# Mutating a minibinder against a rhodanese-like protein

The target is a rhodanese-like domain-containing protein from Campylobacterales.

Target sequence: MRILLIALLLSATALMADYSHQPIDQKLIDSKIKIIDIRTPNEWKTTGVVKGSLPIMFFDENGNYDMNGFLAELNTKVKKNERFALICNSGNRSKVLGTYLGKQLGYNVIDLDGGIQYAIAKKMPLEPYQPKK

Starting minibinder: SINEEFYKFLLEIEVFMAFKKYIDDEGMSVEEAEKVTKKEYKKAKNIDEIMKKVKKVYKLVKKQQ

Computed backbone of the complex, before any changes:
């Protein structure tokens, strides 16, 4: 009885467990997983972006956001149930947004711990930001 | 300021979670869930605008299922 209840709860959590987190590493980059960079354009220009990542701003420099606009653009880049990663500057923005996307909106998302600061410290491959091309 | 905008973000999430719970867990219609949710958050600034945004997010997410 108790073992069956635990198995049932694990099954339910597996169906809803679309949020995870890890530091970025070369294995992740080599997997060709889509990485969504949710920082601002000025942040992308300043540091560059992780090679191959897709810049889609969530919070602007004033802290404003457009949830529906963000989701509309995200959905043009990732398919239903496609696993993708989020990255921000230090990990704080991506943790809050990623938790919401995964746990409430049903996306299959990996939150990248430590953000672009961690990626830079680990010498992950970056590239210059190129606006809309 | 930035703290004020972050609180607006957290409020939108909280309203969405309540709205979704009333539909998915408690079996309310969209119309019923909207009425109950707006009453629960009647003191929030711009609850009507937040509810419009929340309904669009819910519809978008359900379309993908």
């Amino acid at each position: 009885m108790r073992i069956l209840l635990i198995a049932l709860l694990l099954s339910a959590t597996a169906l809803m467990a679309d949020y995870s987190h890890q530091p970025i590493d070369q294995k992740l980059i080599d997997s060709k997983i889509k990485i969504i960079d949710i920082r601002t354009p000025n942040e992308w220009k300043t540091t560059g972006v992780v090679k191959g990542s897709l810049p889609i701003m969530f919070f602007d420099e004033n802290g404003n956001y457009d949830m529906n606009g963000f989701l509309a653009e995200l959905n043009t880049k990732v398919k239903k149930n496609e696993r993708f990663a989020l990255i921000c500057n230090s990990g704080n923005r991506s943790k809050v947004l990623g938790t919401y996307l995964g746990k409430q909106l049903g996306y299959n998302v990996i939150d990248l711990d430590g953000g672009i600061q961690y990626a830079i410290a680990k010498k992950m491959p970056l590239e210059p930001y190129q606006p809309k091309k | 300021s930035i703290n004020e905008e972050f609180y607006k973000f957290l409020l939108e999430i909280e309203v969405f979670m309540a709205f979704k719970k009333y539909i998915d867990d408690e079996g309310m219609s969209v119309e019923e869930a909207e009425k109950v949710t707006k009453k629960e958050y009647k003191k929030a600034k711009n609850i009507d605008e937040i509810m419009k945004k929340v309904k669009k997010v819910y519809k978008l997410v359900k379309k993908q299922q």

All structures and binding effects here are computed, and none has been tested in the lab.

## 1. What do F6V and V61M do?

In the binder's first helix, F6 grazes target F59 and V96, while V61 in its third helix rests against target L105. With both mutated, the design ranks far worse than the start. No reliable bound arrangement emerges, so neither mutation can be singled out.

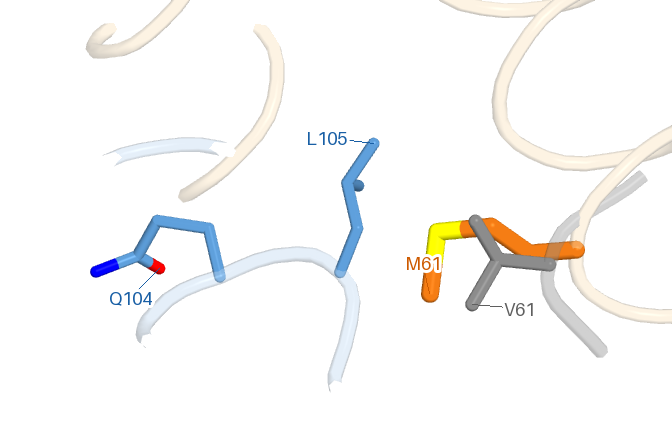
V61M beside target Q104 and L105, with the old side chain in gray, the new one in orange and target residues in blue. Only one of the repeated predictions is pictured each time, with dashes for its possible hydrogen bonds; some don't hold up in repeat predictions, and the text doesn't count them.

## 2. How does K53Q affect the starting design?

Binder K53, in helix 3, only brushes target N68. Predicted affinity rises with glutamine, making this the best design so far. Q53 hydrogen-bonds to N68 through both side chain and backbone, probably because two amides pair well as donor and acceptor. Binder V57 also gains a backbone hydrogen bond to N68, and binder Q64 a hydrogen bond to target Y107.

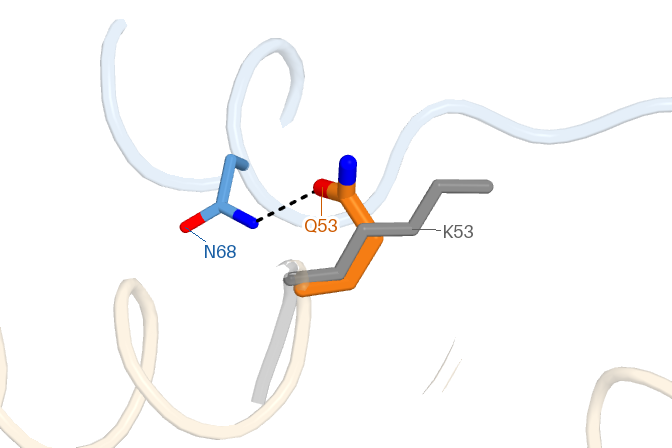
K53Q next to target N68.

## 3. What happens with F9L and Q53T?

Binder F9 nestles among target F58, F59, Y65, M67, V96 and L97, while Q53 bonds to target N68. Computed binding goes down sharply, and the K53Q design stays ahead. The binder's placement becomes uncertain. Leucine may underfill the hydrophobic patch, threonine may fall short of N68, or both.

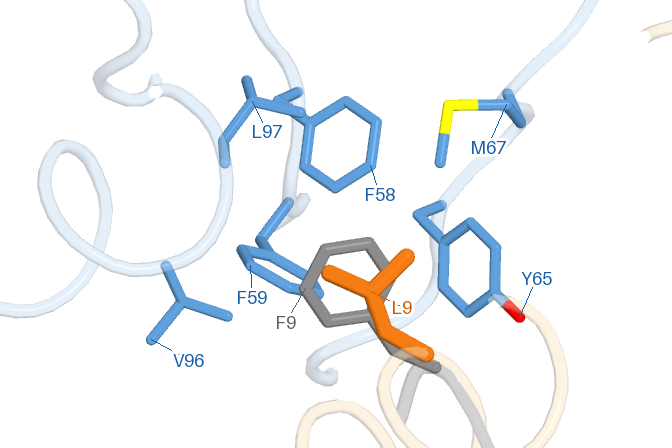
F9L overlaid on the earlier pose, among target F58, F59, Y65, M67, V96 and L97.

## 4. How do I13L and K56Q fare?

Binder I13 in helix 1 leans on target Y100, and K56 in helix 3 lies against target N68. The pair ranks far worse than the best design so far and is dropped. There is no dependable model of the complex to explain why such mild substitutions cost so much.

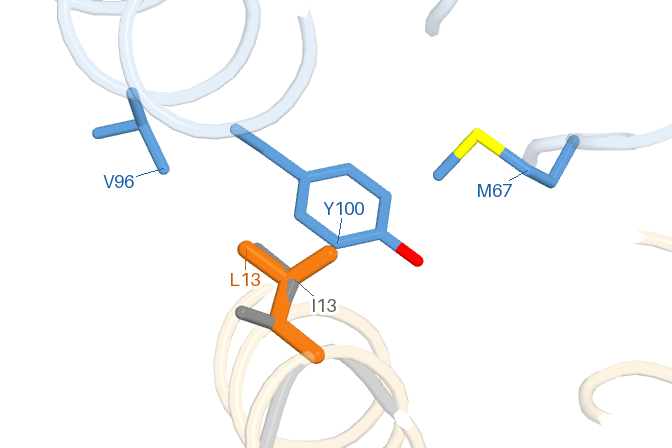
I13L overlaid on the earlier pose, near target M67, V96 and Y100.

## 5. What does L60F change?

Binder L60, in helix 3, sits against target L71. Predicted affinity falls, so leucine stays. The ring reaches target L71, A72 and N75, and binder V57 picks up target M67, but Q53 and V57 lose their backbone hydrogen bonds to target N68. The extra bulk may nudge the helix out of position.

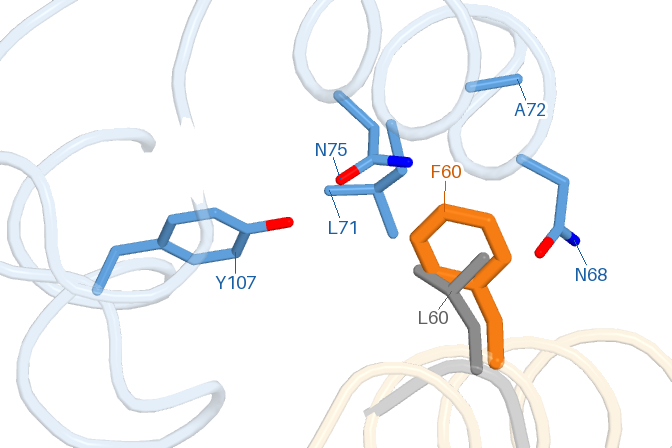
L60F with target N68, L71, A72, N75 and Y107.

## 6. What comes of F9Y and K20S?

Binder F9 occupies the hydrophobic patch around target F58 and F59, while K20, further along helix 1, skims target Q104. This design ranks worse and is set aside. The binder docks differently, with Y9 touching target V96 and Y100 and hydrogen-bonding to the V96 backbone. S20 has no lasting contact. The patch may have no good place for tyrosine's hydroxyl.

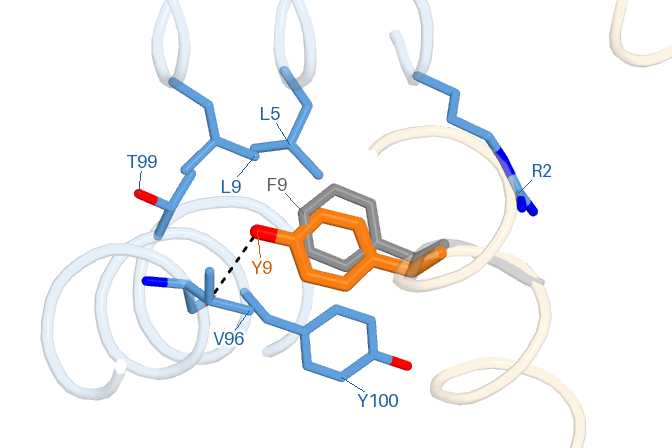
F9Y near target V96, T99 and Y100, with the old binder overlaid on the new pose.

## 7. How does L10M fare?

Binder L10, in helix 1, makes only glancing contact with target V96. Computed binding goes down steeply, and the mutation is discarded. M10 touches V96 just as lightly, and binder V57 gains contact with target M67. These contacts do not explain the loss.

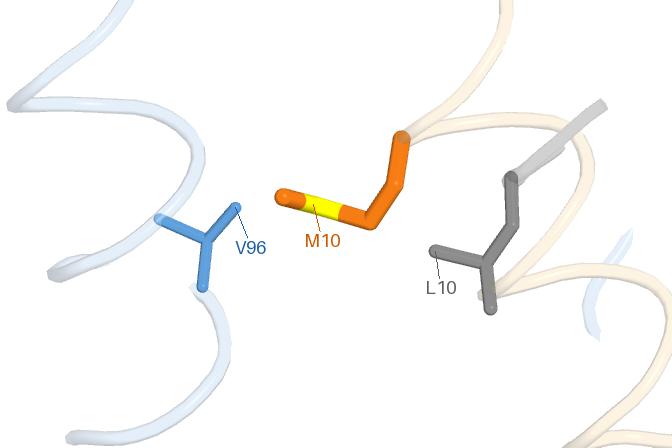
L10M beside target V96.

## 8. What do K43N and Q53K do?

Binder K43 lies in a loop with no stable target contact, while Q53K restores the original lysine opposite target N68. Predicted affinity falls, so neither is kept. N43 also stays off the target, and K53 retains the backbone hydrogen bond to N68 but lacks the side-chain one. That missing bond is the likely cause, in line with design 2.

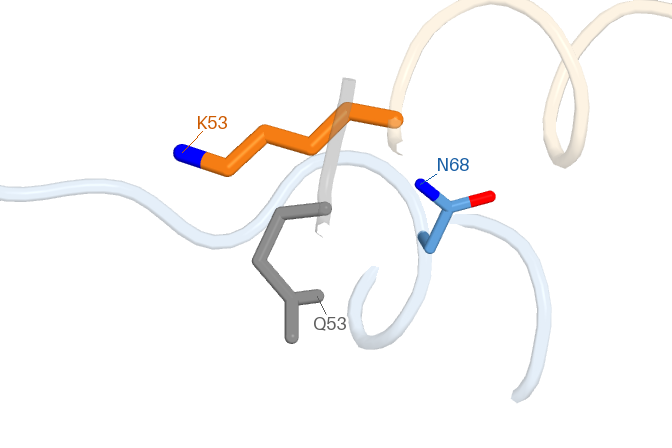
Q53K next to target N68.

## 9. What happens when F9Y is paired with K20T?

Again, binder F9 starts in the target's hydrophobic patch and K20 at the edge of target Q104. The result ranks worse than the K53Q design, which remains the base. As in design 6, the binder shifts, Y9 meets target Y100 and V96 and bonds to the latter's backbone, and residue 20 loses contact. Tyrosine is the natural suspect, although both designs also remove K20.

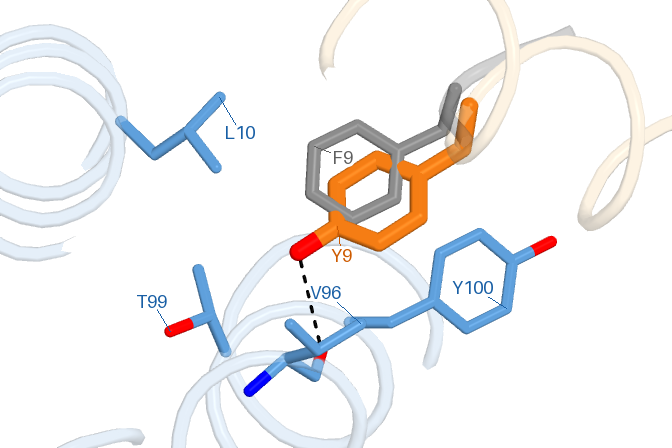
F9Y near target L10, V96, T99 and Y100, with the old binder overlaid on the new pose.

## 10. What is the effect of L60Q and Q65E?

Binder L60 touches target L71, and the terminal Q65 makes a backbone hydrogen bond to target K80. Predicted affinity falls a long way, and the pair is dropped. Q60 only skims target N68, L71 and A72, and E65 has no steady partner. Binder Q53 loses its backbone bond to N68, and Q64 its bonds to target N75 and Y107. Removing a hydrophobic contact may loosen helix 3, though the added charge could contribute.

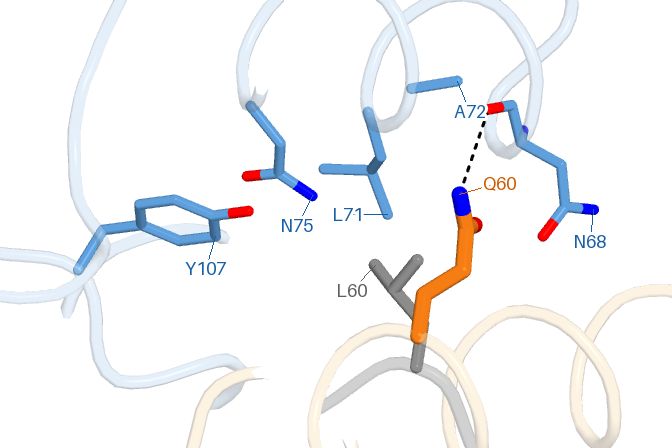
L60Q with target N68, L71, A72, N75 and Y107.

## 11. How do E12D and I13F play out?

In helix 1, binder E12 lies against target Y65 and hydrogen-bonds to it, while I13 meets target Y100. The design ranks far worse and goes no further. The binder cannot be placed with confidence. Aspartate may be too short to reach Y65, or phenylalanine too bulky beside Y100.

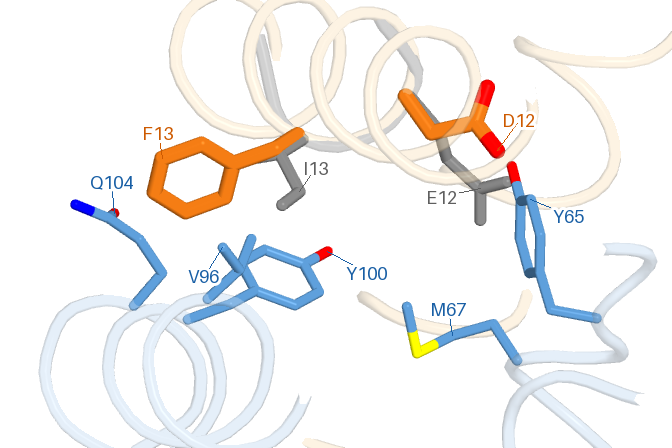
I13F and E12D overlaid on the earlier pose, near target Y65, M67, V96, Y100 and Q104.

## 12. What does Q64T do?

At the end of helix 3, binder Q64 hydrogen-bonds to target N75 and Y107 and has a backbone bond to target K80. Computed binding goes down, so glutamine stays. T64 bonds only to K80, suggesting that the shorter side chain cannot reach the other partners.

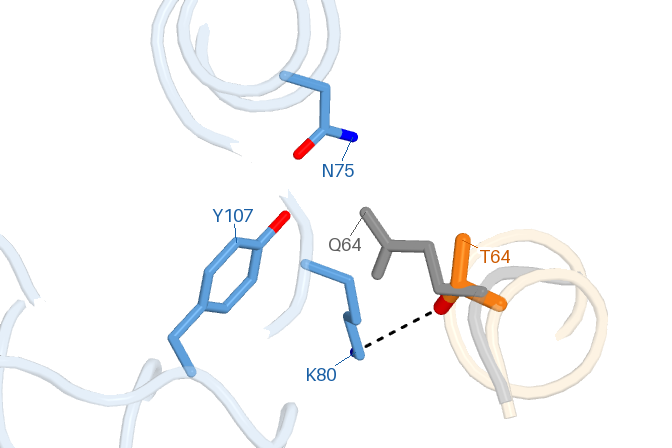
Q64T with target N75, K80 and Y107.

## 13. What follows from F16G and Q53M?

Binder F16, in helix 1, covers target Y100, Q104 and L105, and Q53 bonds to target N68. Predicted affinity falls, and neither mutation carries forward. The binder moves to the target's N-terminal stretch, where G16 grazes target L10 and M53 grazes target I3 and I6. Losing the ring, the amide or both plausibly weakens the original site, and glycine also tends to destabilize helices.

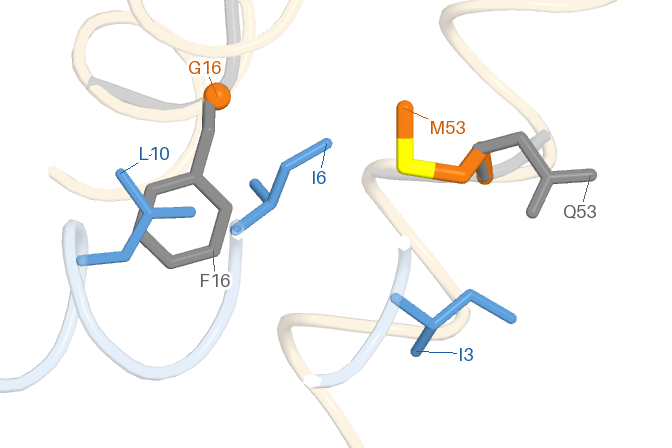
F16G and Q53M near target I3, I6 and L10, with the old binder overlaid on the new pose.

## 14. How do E5F and I50V fare?

Binder E5, early in helix 1, rests against target G63 and N64, while I50 in helix 3 has no consistent target contact. Computed binding goes up, and both mutations join K53Q in the best design so far.

F5 lies against target F59, G63 and R93. Binder F6 gains contact with target N92 and R93, and F9 with target Y100. An aromatic ring suits both a neighboring phenylalanine and the flat face of an arginine, so E5F is the likelier contributor. V50 stays off the target, but an indirect effect cannot be excluded.

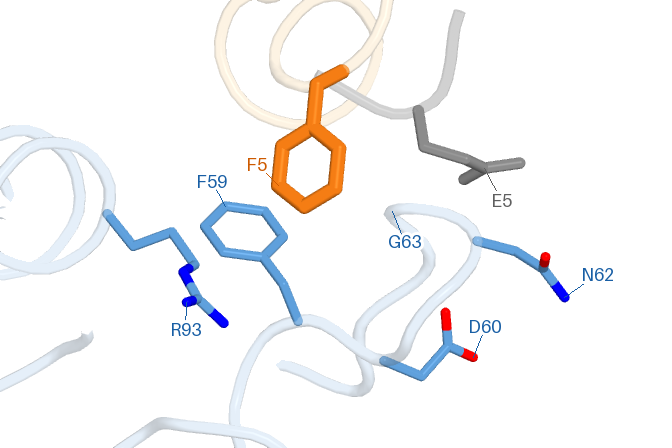
E5F near target F59, G63 and R93, with the old binder overlaid on the new pose.

## 15. What happens with F9I and V57M?

Binder F9 now spans the hydrophobic patch and target Y100, while V57 in helix 3 contacts target L71 and L105. Against the new best design so far, this one ranks far worse and is discarded. No trustworthy bound model results. Isoleucine may be a poor substitute for the broad ring, as leucine may have been, but methionine could also crowd its site.

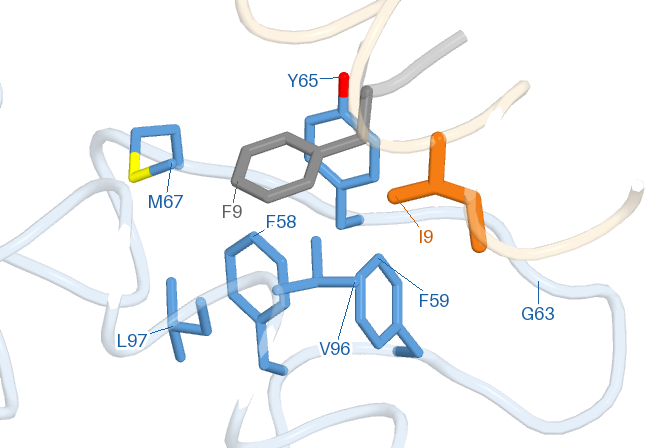
F9I among target F58, F59, Y65, M67, V96 and L97.

## 16. What does K56N change?

Binder K56 lies alongside target N68. Predicted affinity stays about level, and the best design so far keeps its lysine. N56 only brushes N68, which suggests that this contact contributes little.

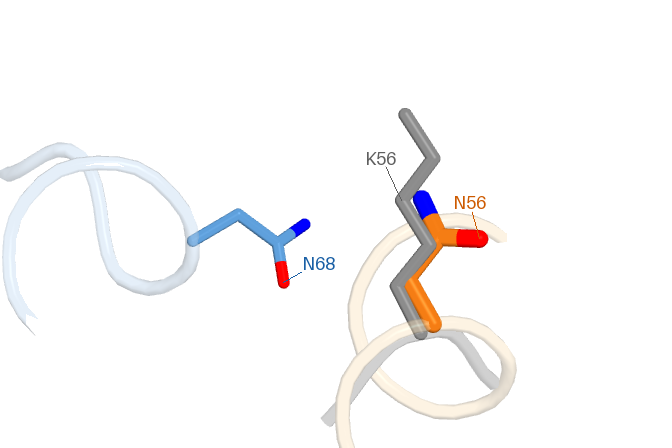
K56N next to target N68.

## What this target wants from a binder

The best design overall is design 14, which carries E5F, I50V and K53Q and ranks far better than the start.

Final sequence: SINEFFYKFLLEIEVFMAFKKYIDDEGMSVEEAEKVTKKEYKKAKNIDEVMKQVKKVYKLVKKQQ

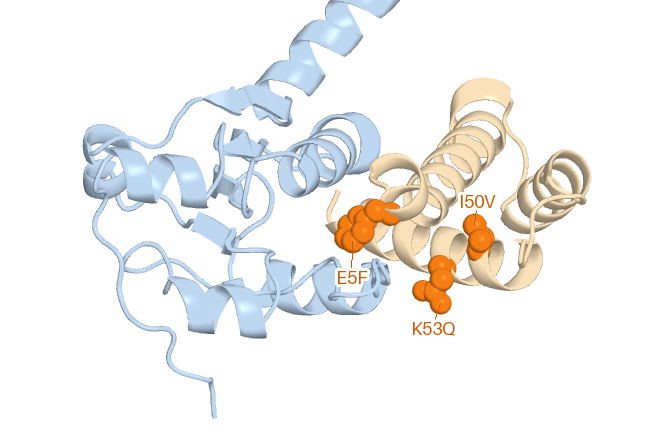
The final complex, with the target in pale blue, the binder in pale orange and the side chains that differ from the start as orange spheres.

On binder helix 1, the predictions favor an aromatic, hydrophobic face. F9 sits at its center, among target F58, F59, Y65, M67, V96, L97 and Y100. Binder F5 and F6 extend it toward target F59 and R93, while I13, F16 and M17 together cover target Y100, Q104 and L105. Alongside, binder K8 and E12 supply hydrogen bonds at target N64 and Y65.

On helix 3, they favor modest aliphatic side chains flanked by glutamines. Binder V57, L60 and V61 meet the surface formed by target L71 and L105. Binder Q53 bonds to target N68, and Q64 to target N75 and Y107. Position 56 tolerates asparagine.

Single mutations argue against phenylalanine at binder position 60, threonine at 64 and, for unclear reasons, methionine at 10. Every design that replaces F9 ranks worse, as do those altering F6, E12, I13, F16, V57 or V61, although each carries a second mutation that may share the blame. Overall, the predictions favor keeping the central hydrophobic contacts, extending them at the edge, and avoiding changes that cost helix 3 its hydrogen bonds.